Mutational analysis of a nanobody designed against a periplasmic or secreted lipoprotein

The target is a periplasmic or secreted lipoprotein: MPRLPPVSGQDLVRALKRLGFHEISQRGSHVKLRNGDTLCIVPLHRDLKKGTMAGILRQAKLSSEDVLKALMQ

The starting nanobody, numbered sequentially along its chain, is: DVQLVESGGGLVQPGGSLRLSCAASGFTVSRELLGWFRQAPGKEREFIGAIVPGDGSTYYEVSEKGRFTISRDNSKNTLYLQMNSLRPEDTAVYYCAAMVRRGDSPSEVYWGQGTLVTVSS

All structures and binding outcomes described here are computed rather than measured.

Tyr59Val/Pro106Gln leaves the nanobody's predicted binding about unchanged. In CDR2, Tyr59 hydrogen bonds to the backbone of target Arg3 and packs against target Leu68. Valine cannot form that bond but contacts target Glu65 as well as Leu68, which may compensate. In CDR3, proline and glutamine at 106 both only graze the target. The starting design remains the parent, the design on which further mutations are made.

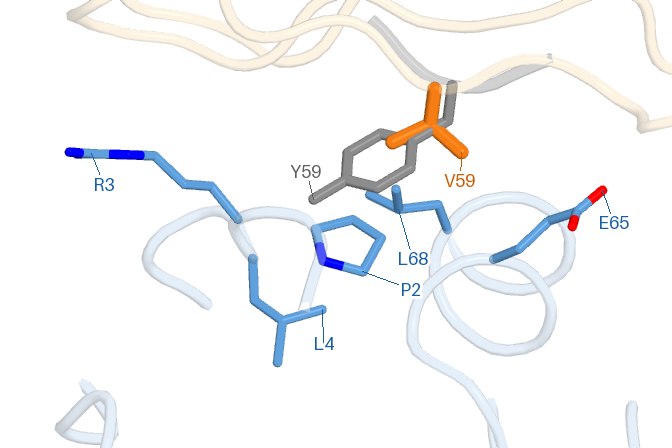
Tyr59Val is shown with the old side chain in gray, the new one in orange, and target Arg3, Glu65 and Leu68 in blue. Throughout, dashed lines are the polar contacts of just the one model drawn; the description keeps to bonds found in a majority of the models.

Ser105His performs like the parent in silico. Neither side chain makes a lasting target contact from this CDR3 position, which probably explains the tolerance.

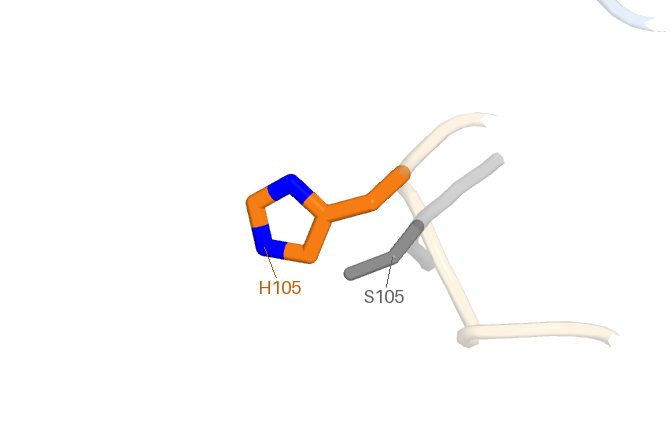
Ser105His is shown with no target residue near enough to draw.

Tyr59Ile gives no predicted gain or loss. Isoleucine gives up the hydrogen bond to target Arg3 and lies against target Pro2, Glu65 and Leu68. As with valine, packing appears able to stand in for the polar contact.

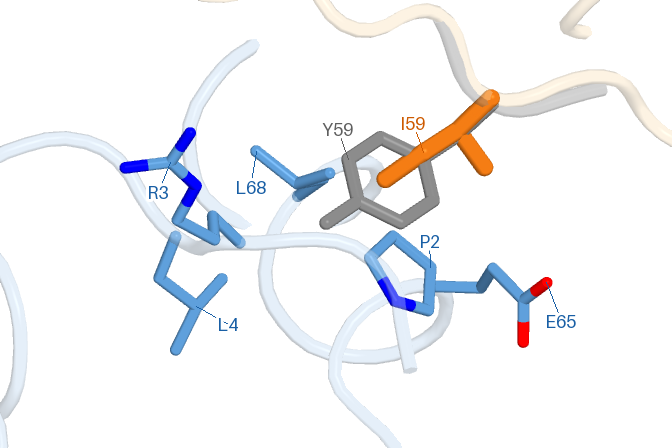
Tyr59Ile is shown beside target Pro2, Arg3, Glu65 and Leu68.

Leu34Tyr/Ser107Glu is predicted to impair binding severely, and the complex cannot be modelled reliably. In the parent, CDR1 residue Leu34 only brushes target Met72, whereas CDR3 residue Ser107 hydrogen bonds to target Asp11 and makes backbone hydrogen bonds to Asp11 and Arg14. Glutamate might repel Asp11, or the bulky tyrosine might disturb the nanobody's fold, but the effects are not separated.

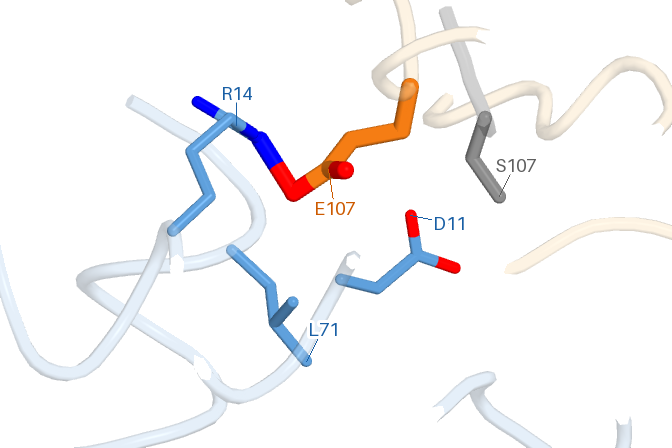
Ser107Glu is shown with target Asp11, Arg14 and Leu71.

Gly103Asp has no clear effect on predicted binding. This CDR3 position is only marginally in contact with target Arg46, before and after mutation. Although the charges are complementary, no salt bridge forms.

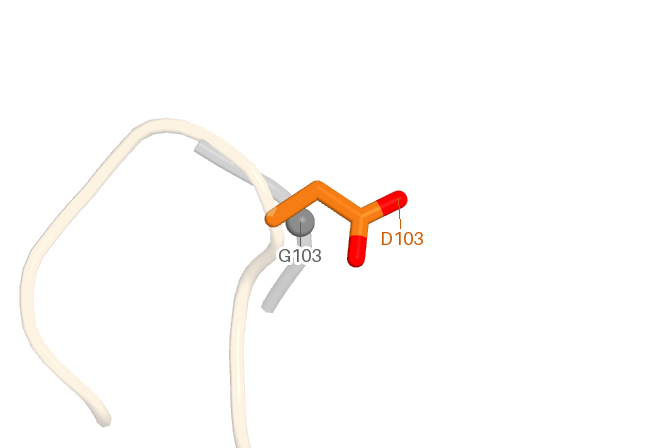
Gly103Asp is shown without target residues, none being within drawing range.

With Tyr59His, the nanobody matches the parent in silico. Histidine keeps the hydrogen bond to the backbone of target Arg3 and the contact with target Leu68, and also packs against Arg3. The smaller polar ring seems to do much the same job as tyrosine.

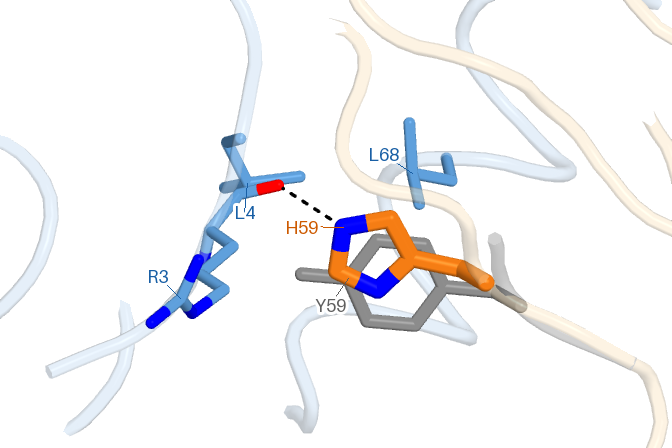
Tyr59His is shown next to target Arg3, Leu4 and Leu68.

Leu34Ile/Pro53Ile underperforms the parent in silico. Position 34 stays at the fringe of target Met72, but in CDR2, Ile53 loses the contact that Pro53 makes with target Pro5. New interactions elsewhere, including a salt bridge from nanobody Arg31 to target Asp47, do not offset the decline. Losing the rigid proline ring is a plausible cause, though Leu34Ile may contribute.

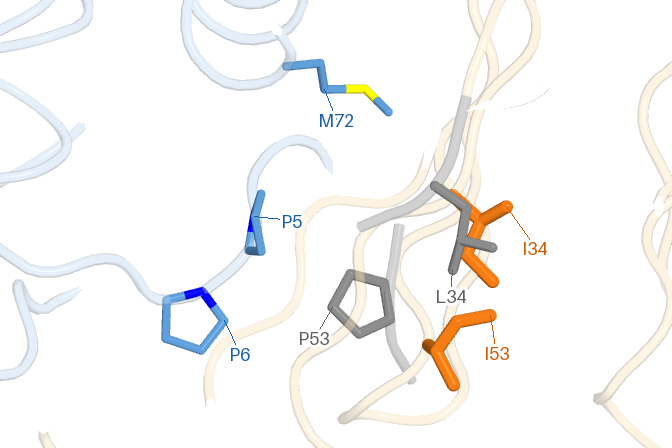
Leu34Ile/Pro53Ile is shown with target Pro5, Pro6 and Met72.

Ser57Gly/Ser107Tyr produces a predicted loss. Glycine removes a faint CDR2 contact with target Arg3. Tyr107 packs against target Asp11, Arg14 and Leu71 and hydrogen bonds to Arg18 and the Leu71 backbone, but it lacks serine's hydrogen bonds to Asp11. Those bonds may matter more than the added contacts, or glycine may loosen CDR2.

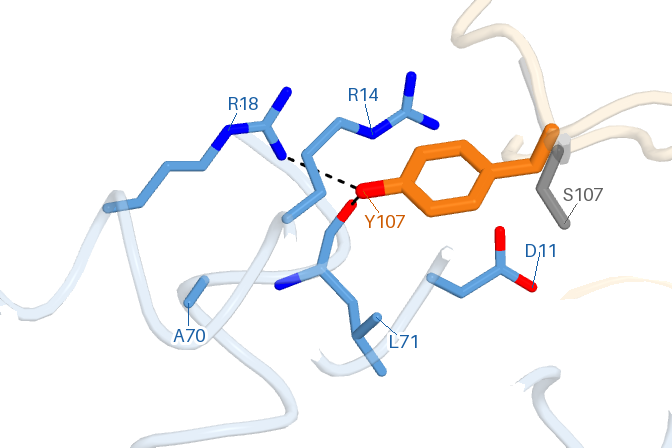
Ser107Tyr is shown among target Asp11, Arg14, Arg18 and Leu71.

Glu32Ser/Val52Ile is predicted to improve binding and becomes the parent. In CDR2, Val52 scarcely reaches target Pro5 and Leu68, while the longer isoleucine packs against both. Nanobody Arg101 also gains a hydrogen bond to the backbone of target Arg46. Better filling of a nonpolar patch is the likely explanation, since CDR1 position 32 has no persistent target contact in either form, although removing its charge could also help.

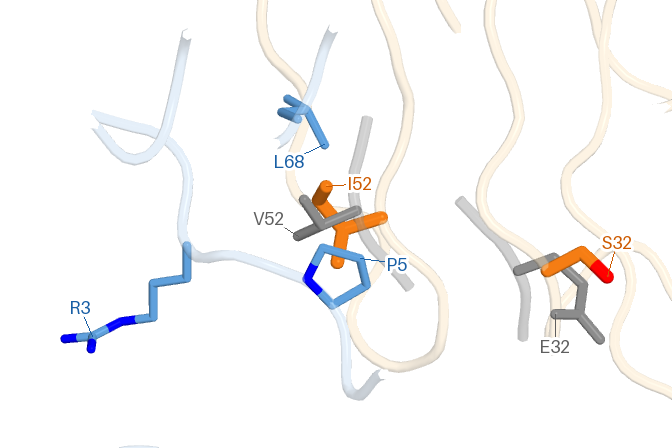
Glu32Ser/Val52Ile is shown with target Arg3, Pro5 and Leu68.

Leu33Phe/Tyr59Leu brings a large predicted loss against this parent. Leu33 in CDR1 contacts target Pro5, Leu68 and Met72, and phenylalanine loses Pro5. Tyr59 rests on target Pro2, Glu65 and Leu68 in this background, and leucine loses Pro2. Nanobody Asp55 gains a salt bridge to target Arg3, without rescuing the variant. The earlier tolerance at 59 suggests, but does not establish, that the aromatic ring fits poorly at 33.

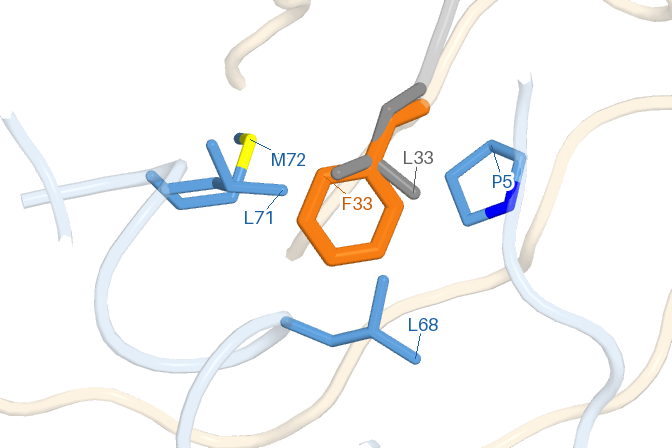
Leu33Phe is shown against target Pro5, Leu68, Leu71 and Met72.

Met99Asp/Val109Glu underperforms by a wide margin in silico and yields no dependable binding geometry. In the parent's CDR3, Met99 lies against target Leu71 and Val109 against target Met72. Carboxylates are costly to bury on such nonpolar surfaces, so either mutation could be responsible.

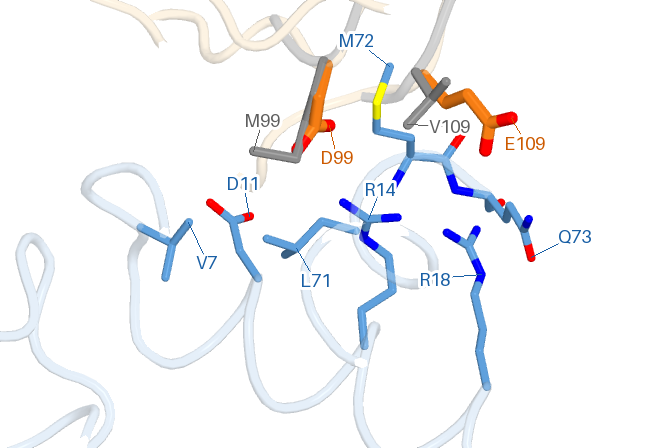
Met99Asp/Val109Glu is overlaid on the parent's pose, with target Asp11, Arg14, Leu71 and Met72.

Leu34Met/Gly35Glu is predicted to impair binding. Met34 has no stable target contact, while its CDR1 neighbor Glu35 presses against target Leu68 and Met72. In CDR2, Ile52 loses target Leu68, and Pro53 shifts from target Pro5 to Pro6. Putting a charged side chain in the space left by glycine may disrupt this hydrophobic patch, although neither mutation is tested alone.

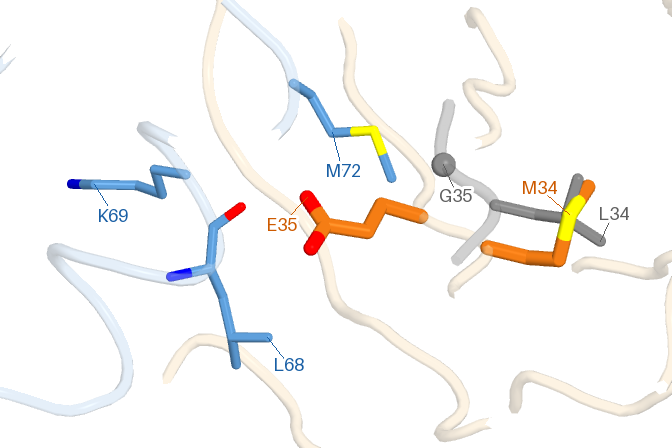
Leu34Met/Gly35Glu is shown with target Leu68, Lys69 and Met72.

Tyr59His/Pro106Arg outperforms the parent in silico, and both mutations are carried forward. His59 retains tyrosine's contacts with target Pro2, Glu65 and Leu68. Pro106 packs against target Gln10 in the parent, whereas Arg106 only skims Gln10 and Asp11. These local contacts do not explain the gain. It may arise nearby, where nanobody Asp55 forms a salt bridge with target Arg3 and nanobody Ser105 makes a backbone hydrogen bond to target Ser8. Tyr59His alone is neutral in the starting design, which hints at a role for Arg106, but the backgrounds differ.

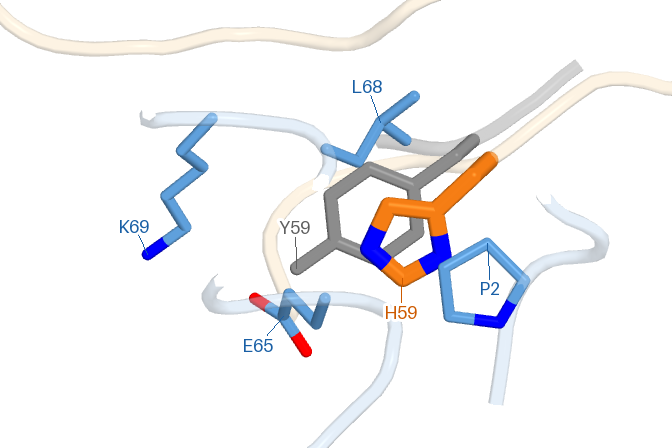
Tyr59His is shown beside target Pro2, Glu65, Leu68 and Lys69.

Ser105Phe/Val109Ile is neutral in silico and is not retained. Phe105 keeps the backbone hydrogen bond to target Ser8 and adds packing against target His45 and Arg46, with no evident benefit. Ile109 preserves valine's hydrophobic contact with target Met72.

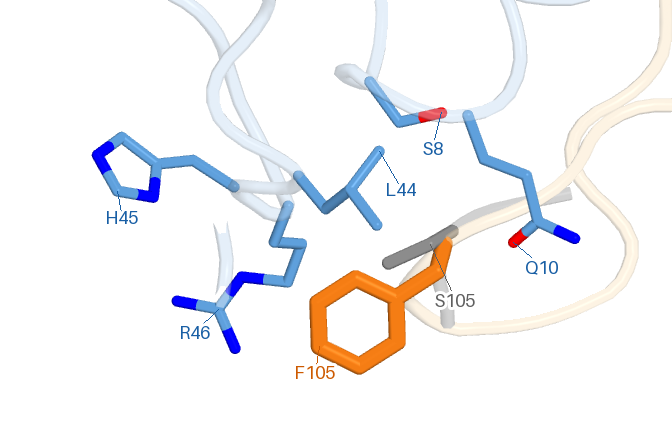
Ser105Phe is shown with target Ser8, Gln10, His45 and Arg46.

For Ala50Phe/Ser107Asn, the predicted loss is large. Ala50 in CDR2 lies just within reach of target Leu68 and Met72. Phenylalanine packs against both and against target Lys69, but nanobody Ile52 loses target Pro5 and nanobody His59 loses Leu68, suggesting that the ring wedges the surfaces apart. Asn107 still hydrogen bonds to target Asp11, yet its backbone bond moves from Asp11 to Arg14, so it may share responsibility.

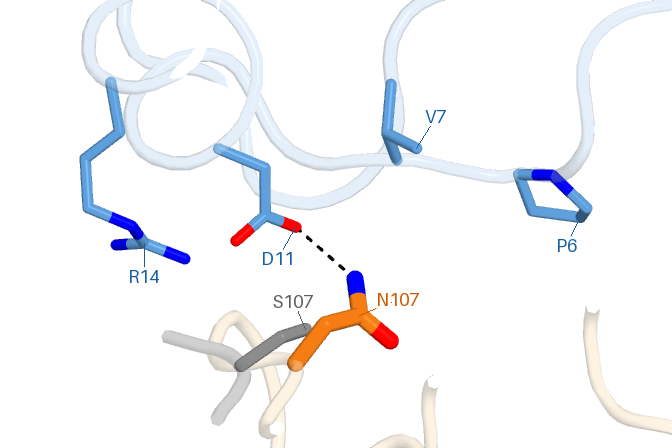
Ser107Asn is shown near target Pro6, Val7, Asp11 and Arg14.

Met99Arg gives a predicted gain and is retained. Arginine preserves methionine's packing against target Leu71 and adds a salt bridge to target Asp11. Its long aliphatic stem and charged tip appear well suited to a site where nonpolar and acidic residues meet. Nanobody Ser105 also gains contact with target Gln10, and the improvement comes despite nanobody Arg106 approaching the like charge of target Arg14.

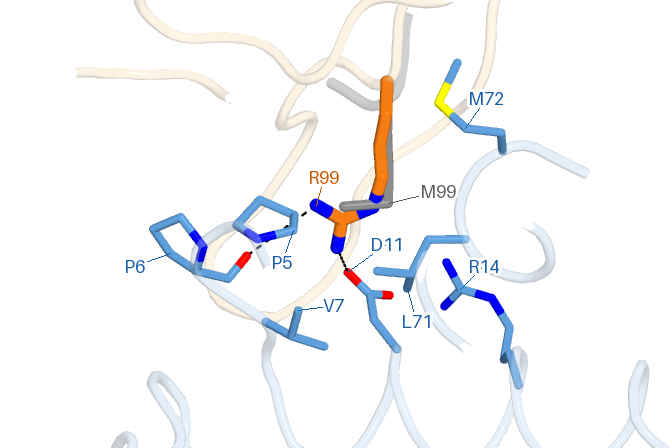
Met99Arg is shown with target Val7, Asp11, Arg14 and Leu71.

The best design overall carries Glu32Ser/Val52Ile/Tyr59His/Met99Arg/Pro106Arg. It far outperforms the starting nanobody in silico, and its interface is predicted with confidence. Its sequence is: DVQLVESGGGLVQPGGSLRLSCAASGFTVSRSLLGWFRQAPGKEREFIGAIIPGDGSTHYEVSEKGRFTISRDNSKNTLYLQMNSLRPEDTAVYYCAARVRRGDSRSEVYWGQGTLVTVSS

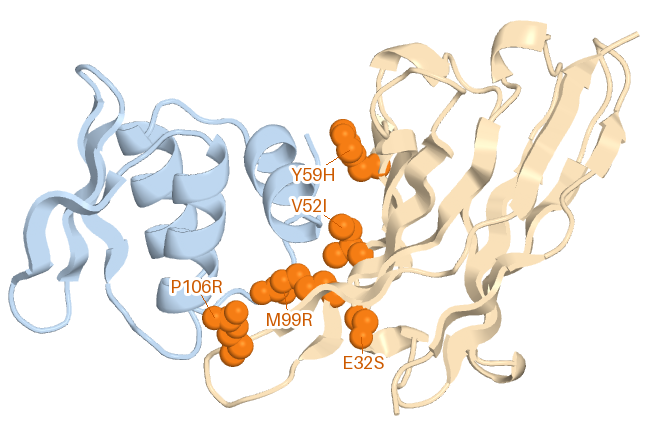
The whole final complex is shown with the target in pale blue, the nanobody in pale orange, and side chains that differ from the start as orange spheres.

The predictions favor a binder that covers target Pro5, Leu68, Leu71 and Met72 with closely fitted nonpolar side chains. Nanobody Leu33, Phe37, Pro53 and Val109 supply this surface, with isoleucine tolerated at 109 and part of an improved variant at 52. Position 59 is more permissive, accepting tyrosine, histidine, valine or isoleucine.

Around this patch, the models favor complementary polar groups. Arginine at nanobody position 99, the only mutation to give a predicted gain on its own, engages both target Leu71 and Asp11, and a small serine at 107 hydrogen bonds to target Asp11 and Arg14. Nanobody Asp55, Glu61 and Asp104 pair with target Arg3, Lys69 and Arg46, respectively, although no mutation tests these bridges. Side chain changes at nanobody positions 103 and 105 make little difference.

The features to avoid are inferred from paired mutations and are individually less certain. In the nanobody, the predictions disfavor acidic residues at 35, 99, 107 and 109, aromatic bulk at 33, 34, 50 and 107, and loss of Pro53. They favor added contacts that leave the existing hydrophobic fit and the hydrogen bonds to target Asp11 intact.